How does a protein grip a patch where greasy side chains sit beside charges and exposed backbone? It has to cover the nonpolar surface without stripping water from polar groups that it cannot pair up. Here that patch belongs to peptidyl-prolyl cis-trans isomerase C from Poriferisphaera corsica, and the binder is a nanobody.

Target: MARAVASHILVSTEAEALELKKEIDAGVSSFADLAKQKSQCPSGRAGGSLGEFGQGDMVPEFDAVVFGDIELGKVSEPVKTQFGYHLLIVEKRIG

Starting binder: QVQLQESGGGLVQAGGSLRLSCAASERIDSDYMIGWFRQGPGKEREFAAAISWYRDSTYYADSVKGRFTISRDNDKNTVYLQMNSLKPDDTAVYYCAASRFFPPLGGIRTDQGTYWGQGTQVTVSS

Structure prediction before any mutation:
Amino acid sequence: MARAVASHILVSTEAEALELKKEIDAGVSSFADLAKQKSQCPSGRAGGSLGEFGQGDMVPEFDAVVFGDIELGKVSEPVKTQFGYHLLIVEKRIG
Amino acid sequence: QVQLQESGGGLVQAGGSLRLSCAASERIDSDYMIGWFRQGPGKEREFAAAISWYRDSTYYADSVKGRFTISRDNDKNTVYLQMNSLKPDDTAVYYCAASRFFPPLGGIRTDQGTYWGQGTQVTVSS
């Protein structure tokens, strides 16, 4: 079974997610620091870390990006879920 | 270890209301979200609603928005789900859960940081 290590930032709007992505991509702020400052998920206290999880553990929209083609270490485009908008970064995929 | 106990399920006619309770055995720290998942006959378990002490956030599945309200009572370590305007499609076993992996948690996880109750049956007759 496929597994991954990833982190995320959860915000309410696509506009806020895009703004945070621009800051990270420009090197103005780190993903972890923005997760601590802005994420609505409690994982934000750990820089957005979700640890290791298996394919199917997360909601379908999130799962599809984590186990898709996104380059490791690259911040995703905003991912819409029933919880809001996520930026995610995949540290590694296993299997 | 946190234990969660659900109560308040039962049989109700369509259009009616029920209030579910989820009592935690000890105070839940602000790193957790507490919420409800449900599993209807022949269906996979799905998210219904969650509430967090972290930044006072509430979340609802689209299927229940406007009809269900989640709330908490910190003095009793209890989370409530007020379910109004119930429909036959709301028939399910409702599970209380506590996890640091809400909101991206889509299915059941057995790893650390997620605790589940045993479930309470809600049946909505037409």
């Amino acid at each position: 079974m496929a597994r991954a290590v990833a982190s995320h930032i959860l915000v309410s709007t696509e506009a806020e997610a895009l703004e945070l992505k621009k800051e990270i991509d420009a090197g103005v702020s780190s993903f972890a620091d923005l997760a601590k400052q802005k994420s609505q998920c409690p994982s934000g206290r750990a820089g957005g870390s979700l640890g290791e999880f298996g394919q199917g553990d997360m909601v379908p929209e999130f799962d599809a990006v984590v186990f898709g083609d996104i380059e490791l270490g690259k911040v995703s485009e905003p991912v819409k879920t029933q919880f809001g908008y996520h930026l995610l970064i995949v540290e590694k995929r296993i299997g | 270890q946190v234990q969660l106990q659900e109560s308040g399920g039962g049989l109700v006619q369509a259009g009616g209301s029920l209030r579910l309770s989820c009592a935690a055995s000890e105070r839940i720290d602000s790193d957790y979200m507490i919420g409800w998942f449900r599993q209807g006959p022949g269906k996979e378990r799905e998210f219904a609603a969650a509430i967090s002490w972290y930044r006072d956030s509430t979340y609802y599945a689209d299927s229940v928005k406007g009809r269900f309200t989640i709330s908490r009572d910190n003095d009793k370590n209890t989370v409530y789900l007020q379910m109004n305007s119930l429909k036959p499609d709301d028939t399910a076993v409702y599970y209380c859960a506590a996890s640091r992996f809400f909101p991206p948690l889509g299915g059941i996880r057995t790893d650390q940081g997620t605790y589940w109750g045993q479930g309470t049956q809600v049946t909505v007759s037409s």

Every structure and binding outcome here is computed, not measured. Numbering runs sequentially along each chain, with no antibody scheme. Each candidate changes the reference, the best binder so far, which begins as the starting sequence.

## Candidate 1: Y54D and R109K

Problem: The binder's Y54, in CDR2, rests on target Q40, C41, P42 and R45. Its R109, in CDR3, salt-bridges target D57 and hydrogen-bonds to E52's backbone. Does binding survive Y54D and R109K intact?

Solution: No, predicted binding weakens, and no reliable pose emerges. Aspartate probably cannot cover what the ring did, though lysine's shorter reach may also matter.

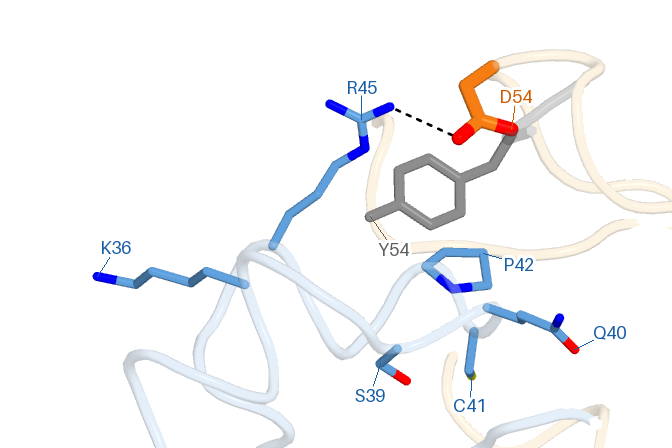
Y54D near target Q40, C41, P42 and R45, with the old side chain gray, the new one orange and target residues blue. These views use one predicted model apiece and draw its polar contacts as dashes; the text counts only contacts that most of the models share.

## Candidate 2: S57H and F102R

Problem: The binder's S57 (CDR2) grazes target Q40, and its F102 (CDR3) brushes C41 and P42. Would I regret ordering S57H with F102R?

Solution: No, predicted binding improves, making this the reference. H57 lies against Q40 and hydrogen-bonds to it, while R102 finds no lasting partner. The pose shifts, bringing binder F101 onto target P42 and F83, so either change could be responsible.

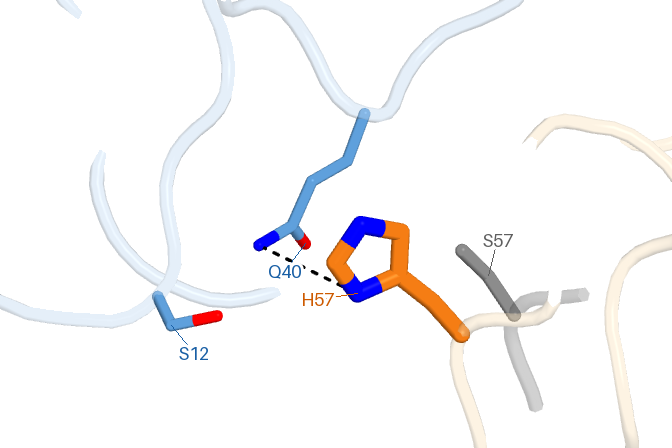
S57H beside target S12 and Q40.

## Candidate 3: F101I and G107P

Problem: In CDR3, F101 sits on target P42 and F83, while G107 skims V59, Q82 and F83. May I ask whether F101I and G107P loosen the hold?

Solution: Yes, the modelled hold is greatly reduced, with no dependable pose. Isoleucine lacks the flat aromatic face, and proline may block a bend that glycine allows.

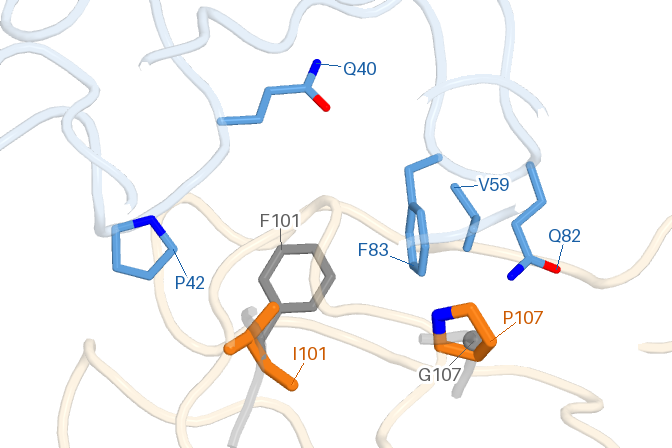
F101I and G107P with target P42, V59, Q82 and F83.

## Candidate 4: Y54Q and L105N

Problem: Binder Y54 covers target Q40, C41, P42 and R45, and L105 in CDR3 leans on D57 and M58. After Y54Q and L105N, is binding more or less avid?

Solution: Much less avid, the prediction suggests, and the pose is uncertain. Polar amides are probably poor substitutes against proline and methionine.

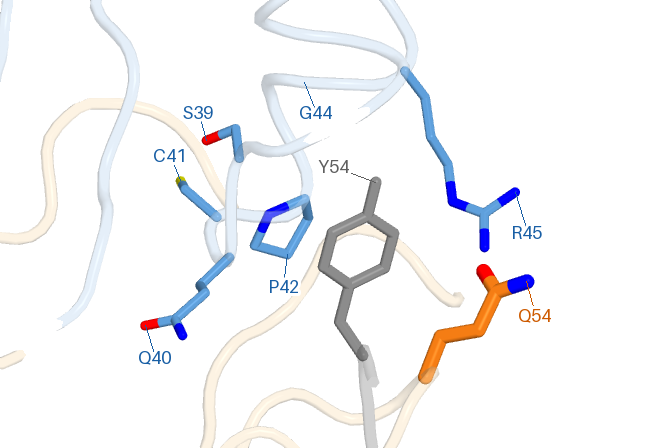
Y54Q near target Q40, C41, P42 and R45.

## Candidate 5: S30F and I108L

Problem: The binder's S30 (CDR1) hydrogen-bonds to target R45, and its I108 (CDR3) just reaches Q82. Would the S30F, I108L variant bind less well than the reference?

Solution: No, it is predicted to bind better and becomes the reference. F30 lies on P42 and R45. L108 settles against Q82 and F83, adding a backbone hydrogen bond to Q82. Both plausibly help by burying more surface.

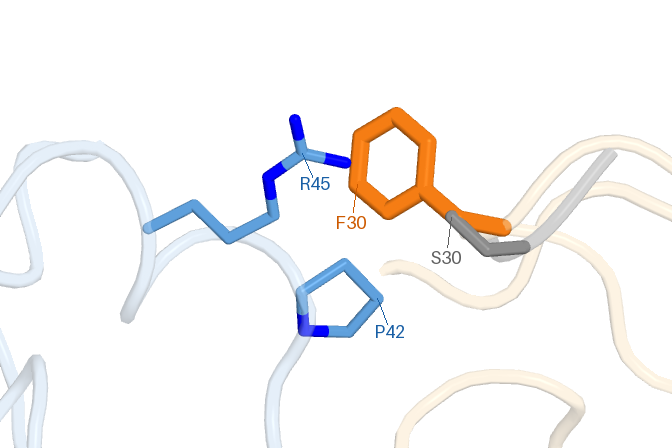
S30F beside target P42 and R45.

## Candidate 6: F101M and P103R

Problem: Binder F101 contacts target P42 and F83. P103, also in CDR3, nestles against L10, C41 and F83, its backbone hydrogen-bonded to H8. Does binding survive F101M and P103R?

Solution: No, computed binding weakens sharply, without a trustworthy pose. Losing both rings may leave this nonpolar patch poorly covered.

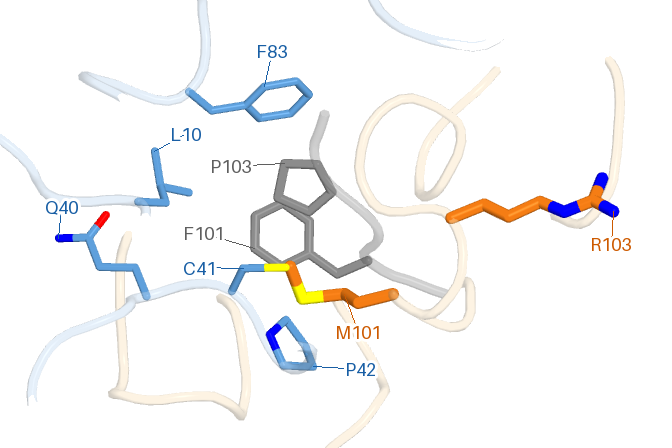
F101M and P103R, overlaid on the earlier pose, with target L10, C41, P42 and F83.

## Candidate 7: H57A and P103R

Problem: Binder H57 hydrogen-bonds to target Q40, while P103 contacts H8, L10, C41 and F83. Is H57A with P103R an order I'd regret?

Solution: Probably, as predicted binding gets far worse and no pose is convincing. Alanine cannot make histidine's side-chain bond, and arginine may not fit proline's place in this version of the loop.

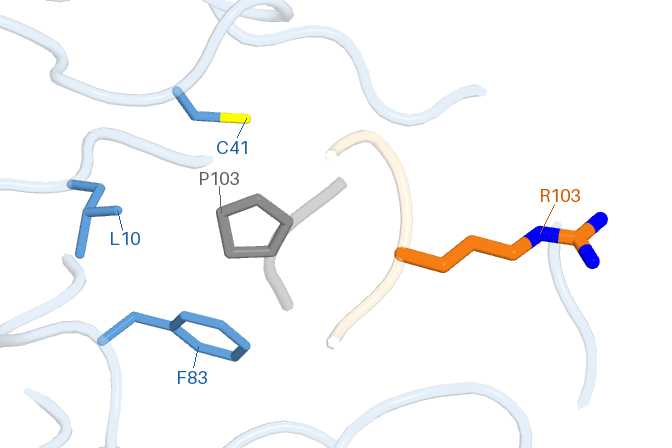
P103R, overlaid on the earlier pose, with target L10, C41 and F83.

## Candidate 8: Y54L and P103Q

Problem: Binder Y54 spans target Q40, C41, P42 and R45, and P103 meets H8, L10, C41 and F83. Do Y54L and P103Q reduce the hold?

Solution: Yes, the expected hold drops steeply, and the binder has no clear placement. Leucine may be too small to replace tyrosine, but the lost proline could equally be to blame.

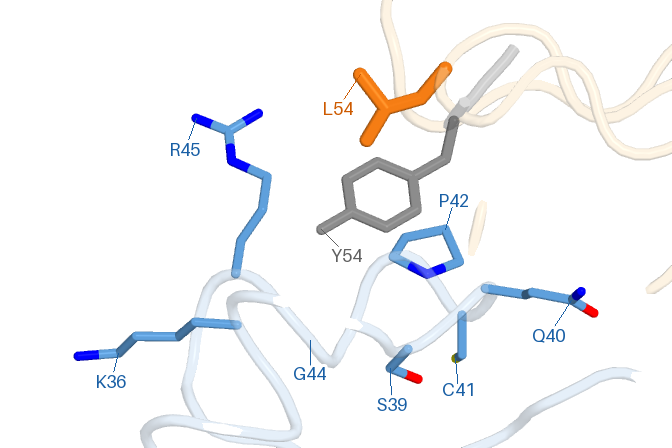
Y54L, overlaid on the earlier pose, with target Q40, C41, P42 and R45.

## Candidate 9: F30E and Y54M

Problem: Binder F30 and Y54 both lie on target P42 and R45, with Y54 extending to Q40 and C41. After F30E and Y54M, is binding more or less avid?

Solution: Far less avid in the model, which settles on no pose. Glutamate could pair with R45, but that may not repay removing both aromatic rings.

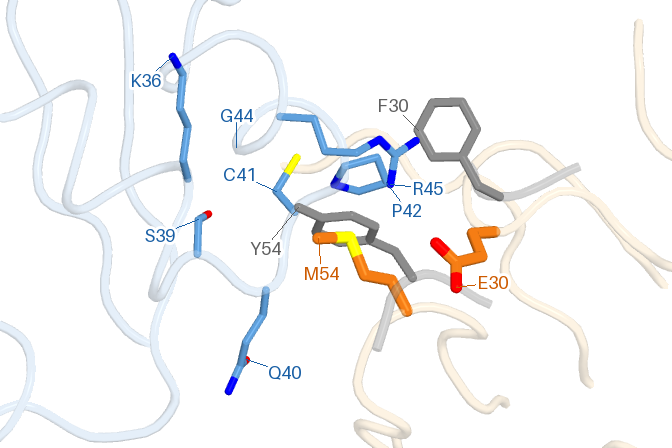
F30E and Y54M near target Q40, C41, P42 and R45.

## Candidate 10: F30D and H57P

Problem: Binder F30 rests on target P42 and R45, and H57 hydrogen-bonds to Q40. Would F30D with H57P bind less well than the reference?

Solution: No, it is predicted to bind better and takes over as the reference. D30 and neighbouring D31 both salt-bridge R45, P57 stays against Q40, and binder Y59 gains a hydrogen bond to target F83's backbone. Charge pairing plausibly outweighs the lost contacts, though proline may contribute.

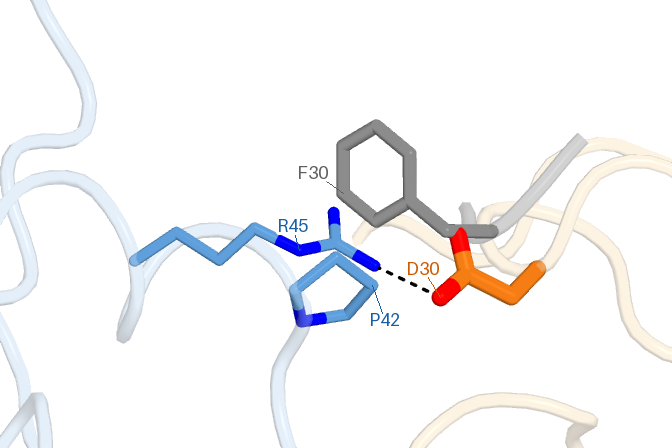
F30D beside target P42 and R45.

## Candidate 11: P103R and P104A

Problem: Binder P103 contacts target H8, L10, C41 and F83. P104 sits among H8, L50, M58, F62 and H86, bonded backbone to backbone with V59. Does binding survive P103R and P104A?

Solution: Yes, and predicted binding improves, so both changes enter the reference. R103 has no stable partner and A104 only grazes F83. However, binder F101 gains target L10 and C41, and R102 hydrogen-bonds to L50's backbone. Removing both prolines may let the loop rearrange, which could explain why P103R fared differently while P104 remained.

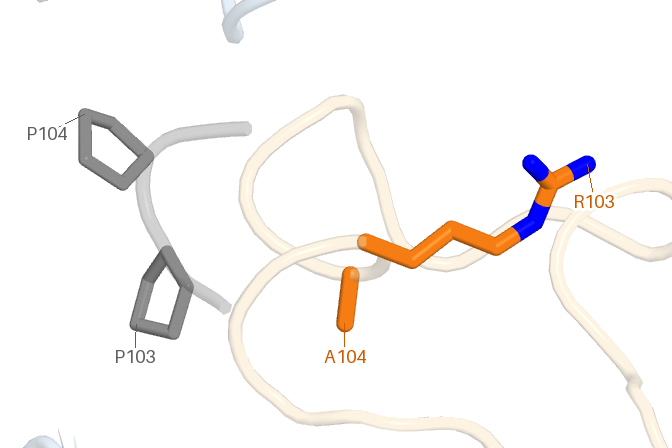
P103R and P104A, with the old binder overlaid on the new pose and no target residue near enough to draw.

## Candidate 12: R55K and P57R

Problem: In CDR2, R55 hydrogen-bonds to the backbone of target K36, Q37 and S39, while P57 touches Q40. Would I regret ordering R55K with P57R?

Solution: Probably, since modelled binding gets much worse. K55 keeps only the S39 bond, although R57 retains Q40 and bonds to target S12. Lysine likely cannot bridge backbone carbonyls as arginine's broad tip does.

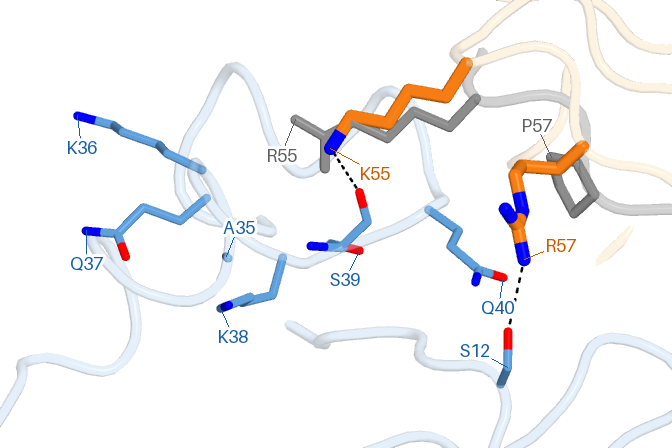
R55K and P57R with target S12, K36, Q37, S39 and Q40.

## Candidate 13: R102L and L105F

Problem: Binder R102 bonds to target L50's backbone. L105 now lies on H8 and F83 and pairs its backbone with V59. Do R102L and L105F loosen the hold?

Solution: Yes, the predicted hold is greatly reduced. L102 contacts C41 and F83 instead, and F105 merely brushes Q82. The loop seems displaced, with both backbone anchors gone.

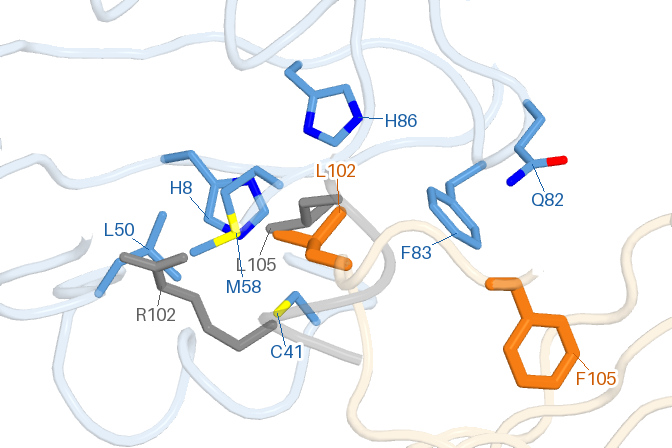
R102L and L105F, with the old binder overlaid on the new pose, near target H8, C41, L50, Q82 and F83.

## Candidate 14: Y54L and F101E

Problem: Binder Y54 covers target Q40, C41, P42 and R45, and F101 covers L10, C41, P42 and F83. After Y54L and F101E, is binding more or less avid?

Solution: Much less avid, by prediction, with no credible pose. Burying a charge in that greasy patch is probably costly, and tyrosine's ring is gone too.

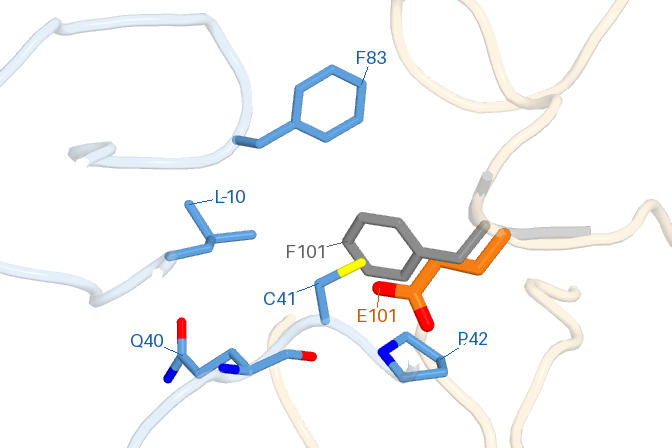
F101E, overlaid on the earlier pose, with target L10, C41, P42 and F83.

## Candidate 15: Y59R and R102K

Problem: Binder Y59 (CDR2) leans on target F83, and R102 bonds to L50's backbone. Would Y59R with R102K bind less well than the reference?

Solution: Yes, it is expected to bind far less well, and its pose is unresolved. The lost aromatic contact, lysine's different bonding geometry, or both may be responsible.

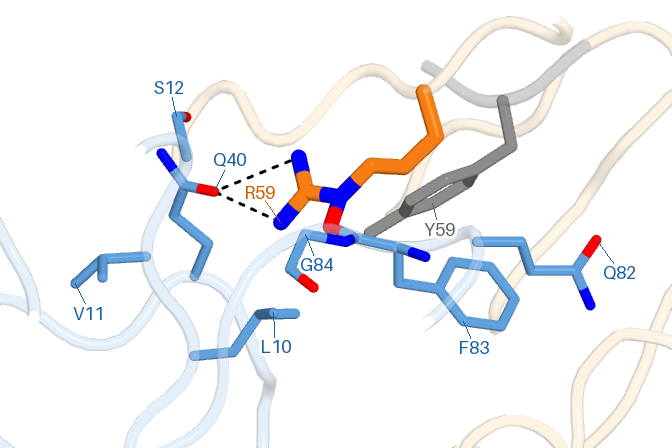
Y59R near target L10, Q82 and F83.

## Candidate 16: D30E and G106M

Problem: Binder D30 salt-bridges target R45, while G106 (CDR3) skims D57, M58 and V59. Does binding survive D30E and G106M?

Solution: No, computed binding weakens greatly. E30 keeps the salt bridge and M106 contacts target D57, so the contacts do not explain the drop. The loop may need glycine's flexibility.

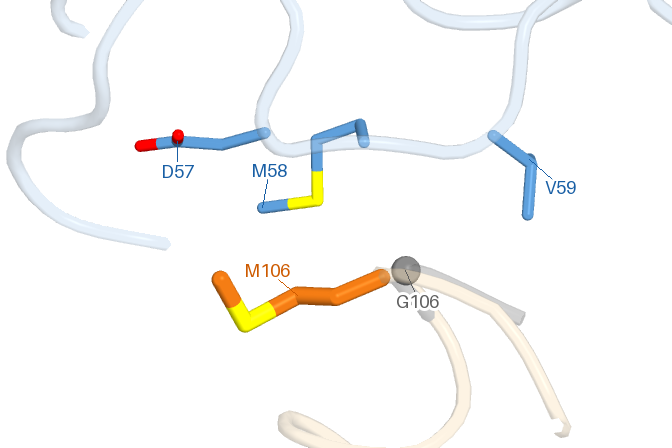
G106M beside target D57, M58 and V59.

## Candidate 17: G113F

Problem: Binder G113, late in CDR3, has no persistent target contact. Would I regret ordering G113F?

Solution: No, predicted binding improves, and this becomes the reference. F113 also stays off the target, so contacts offer no explanation. It might steady the binder's own loop.

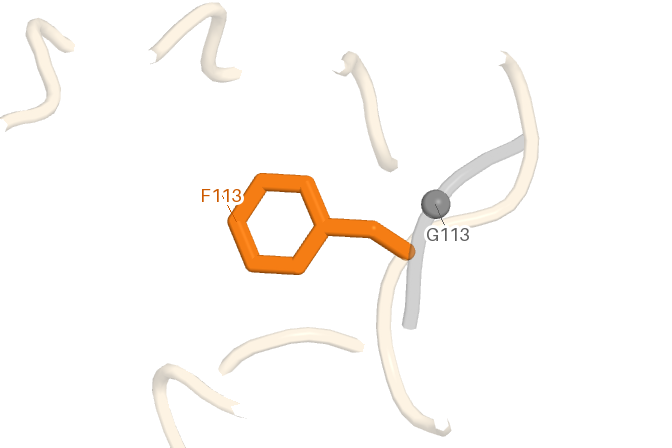
G113F, with no target residue near enough to draw.

## What this target wants

Candidate 17 is the best overall, carrying S30D, S57P, F102R, P103R, P104A, I108L and G113F. It has a confidently modelled interface and is predicted to bind far better than the start.

Final binder: QVQLQESGGGLVQAGGSLRLSCAASERIDDDYMIGWFRQGPGKEREFAAAISWYRDPTYYADSVKGRFTISRDNDKNTVYLQMNSLKPDDTAVYYCAASRFRRALGGLRTDQFTYWGQGTQVTVSS

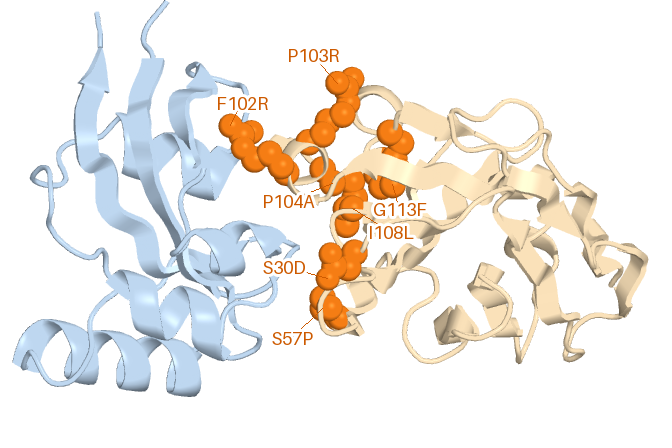
The final complex, with the target pale blue, the binder pale orange and side chains that differ from the start as orange spheres.

The predictions favor a nonpolar core: binder F101 on target L10, C41 and P42, with M33, Y59, L105 and L108 around target F83. Beside it, they favor the binder's aromatic Y54 across target Q40, C41, P42 and R45, and aspartates at 30 and 31 facing R45.

They also favor bonds to exposed target backbone: binder R55 to K36, Q37 and S39, R102 to L50, and L105's main chain to V59. Away from direct contact, phenylalanine is preferred to glycine at binder position 113.

The predictions argue against replacing Y54 or F101, swapping the anchoring arginines for lysine, giving up G106 or G107, or changing P103 while P104 remains. Each warning comes from paired changes, so none is proven for one residue alone.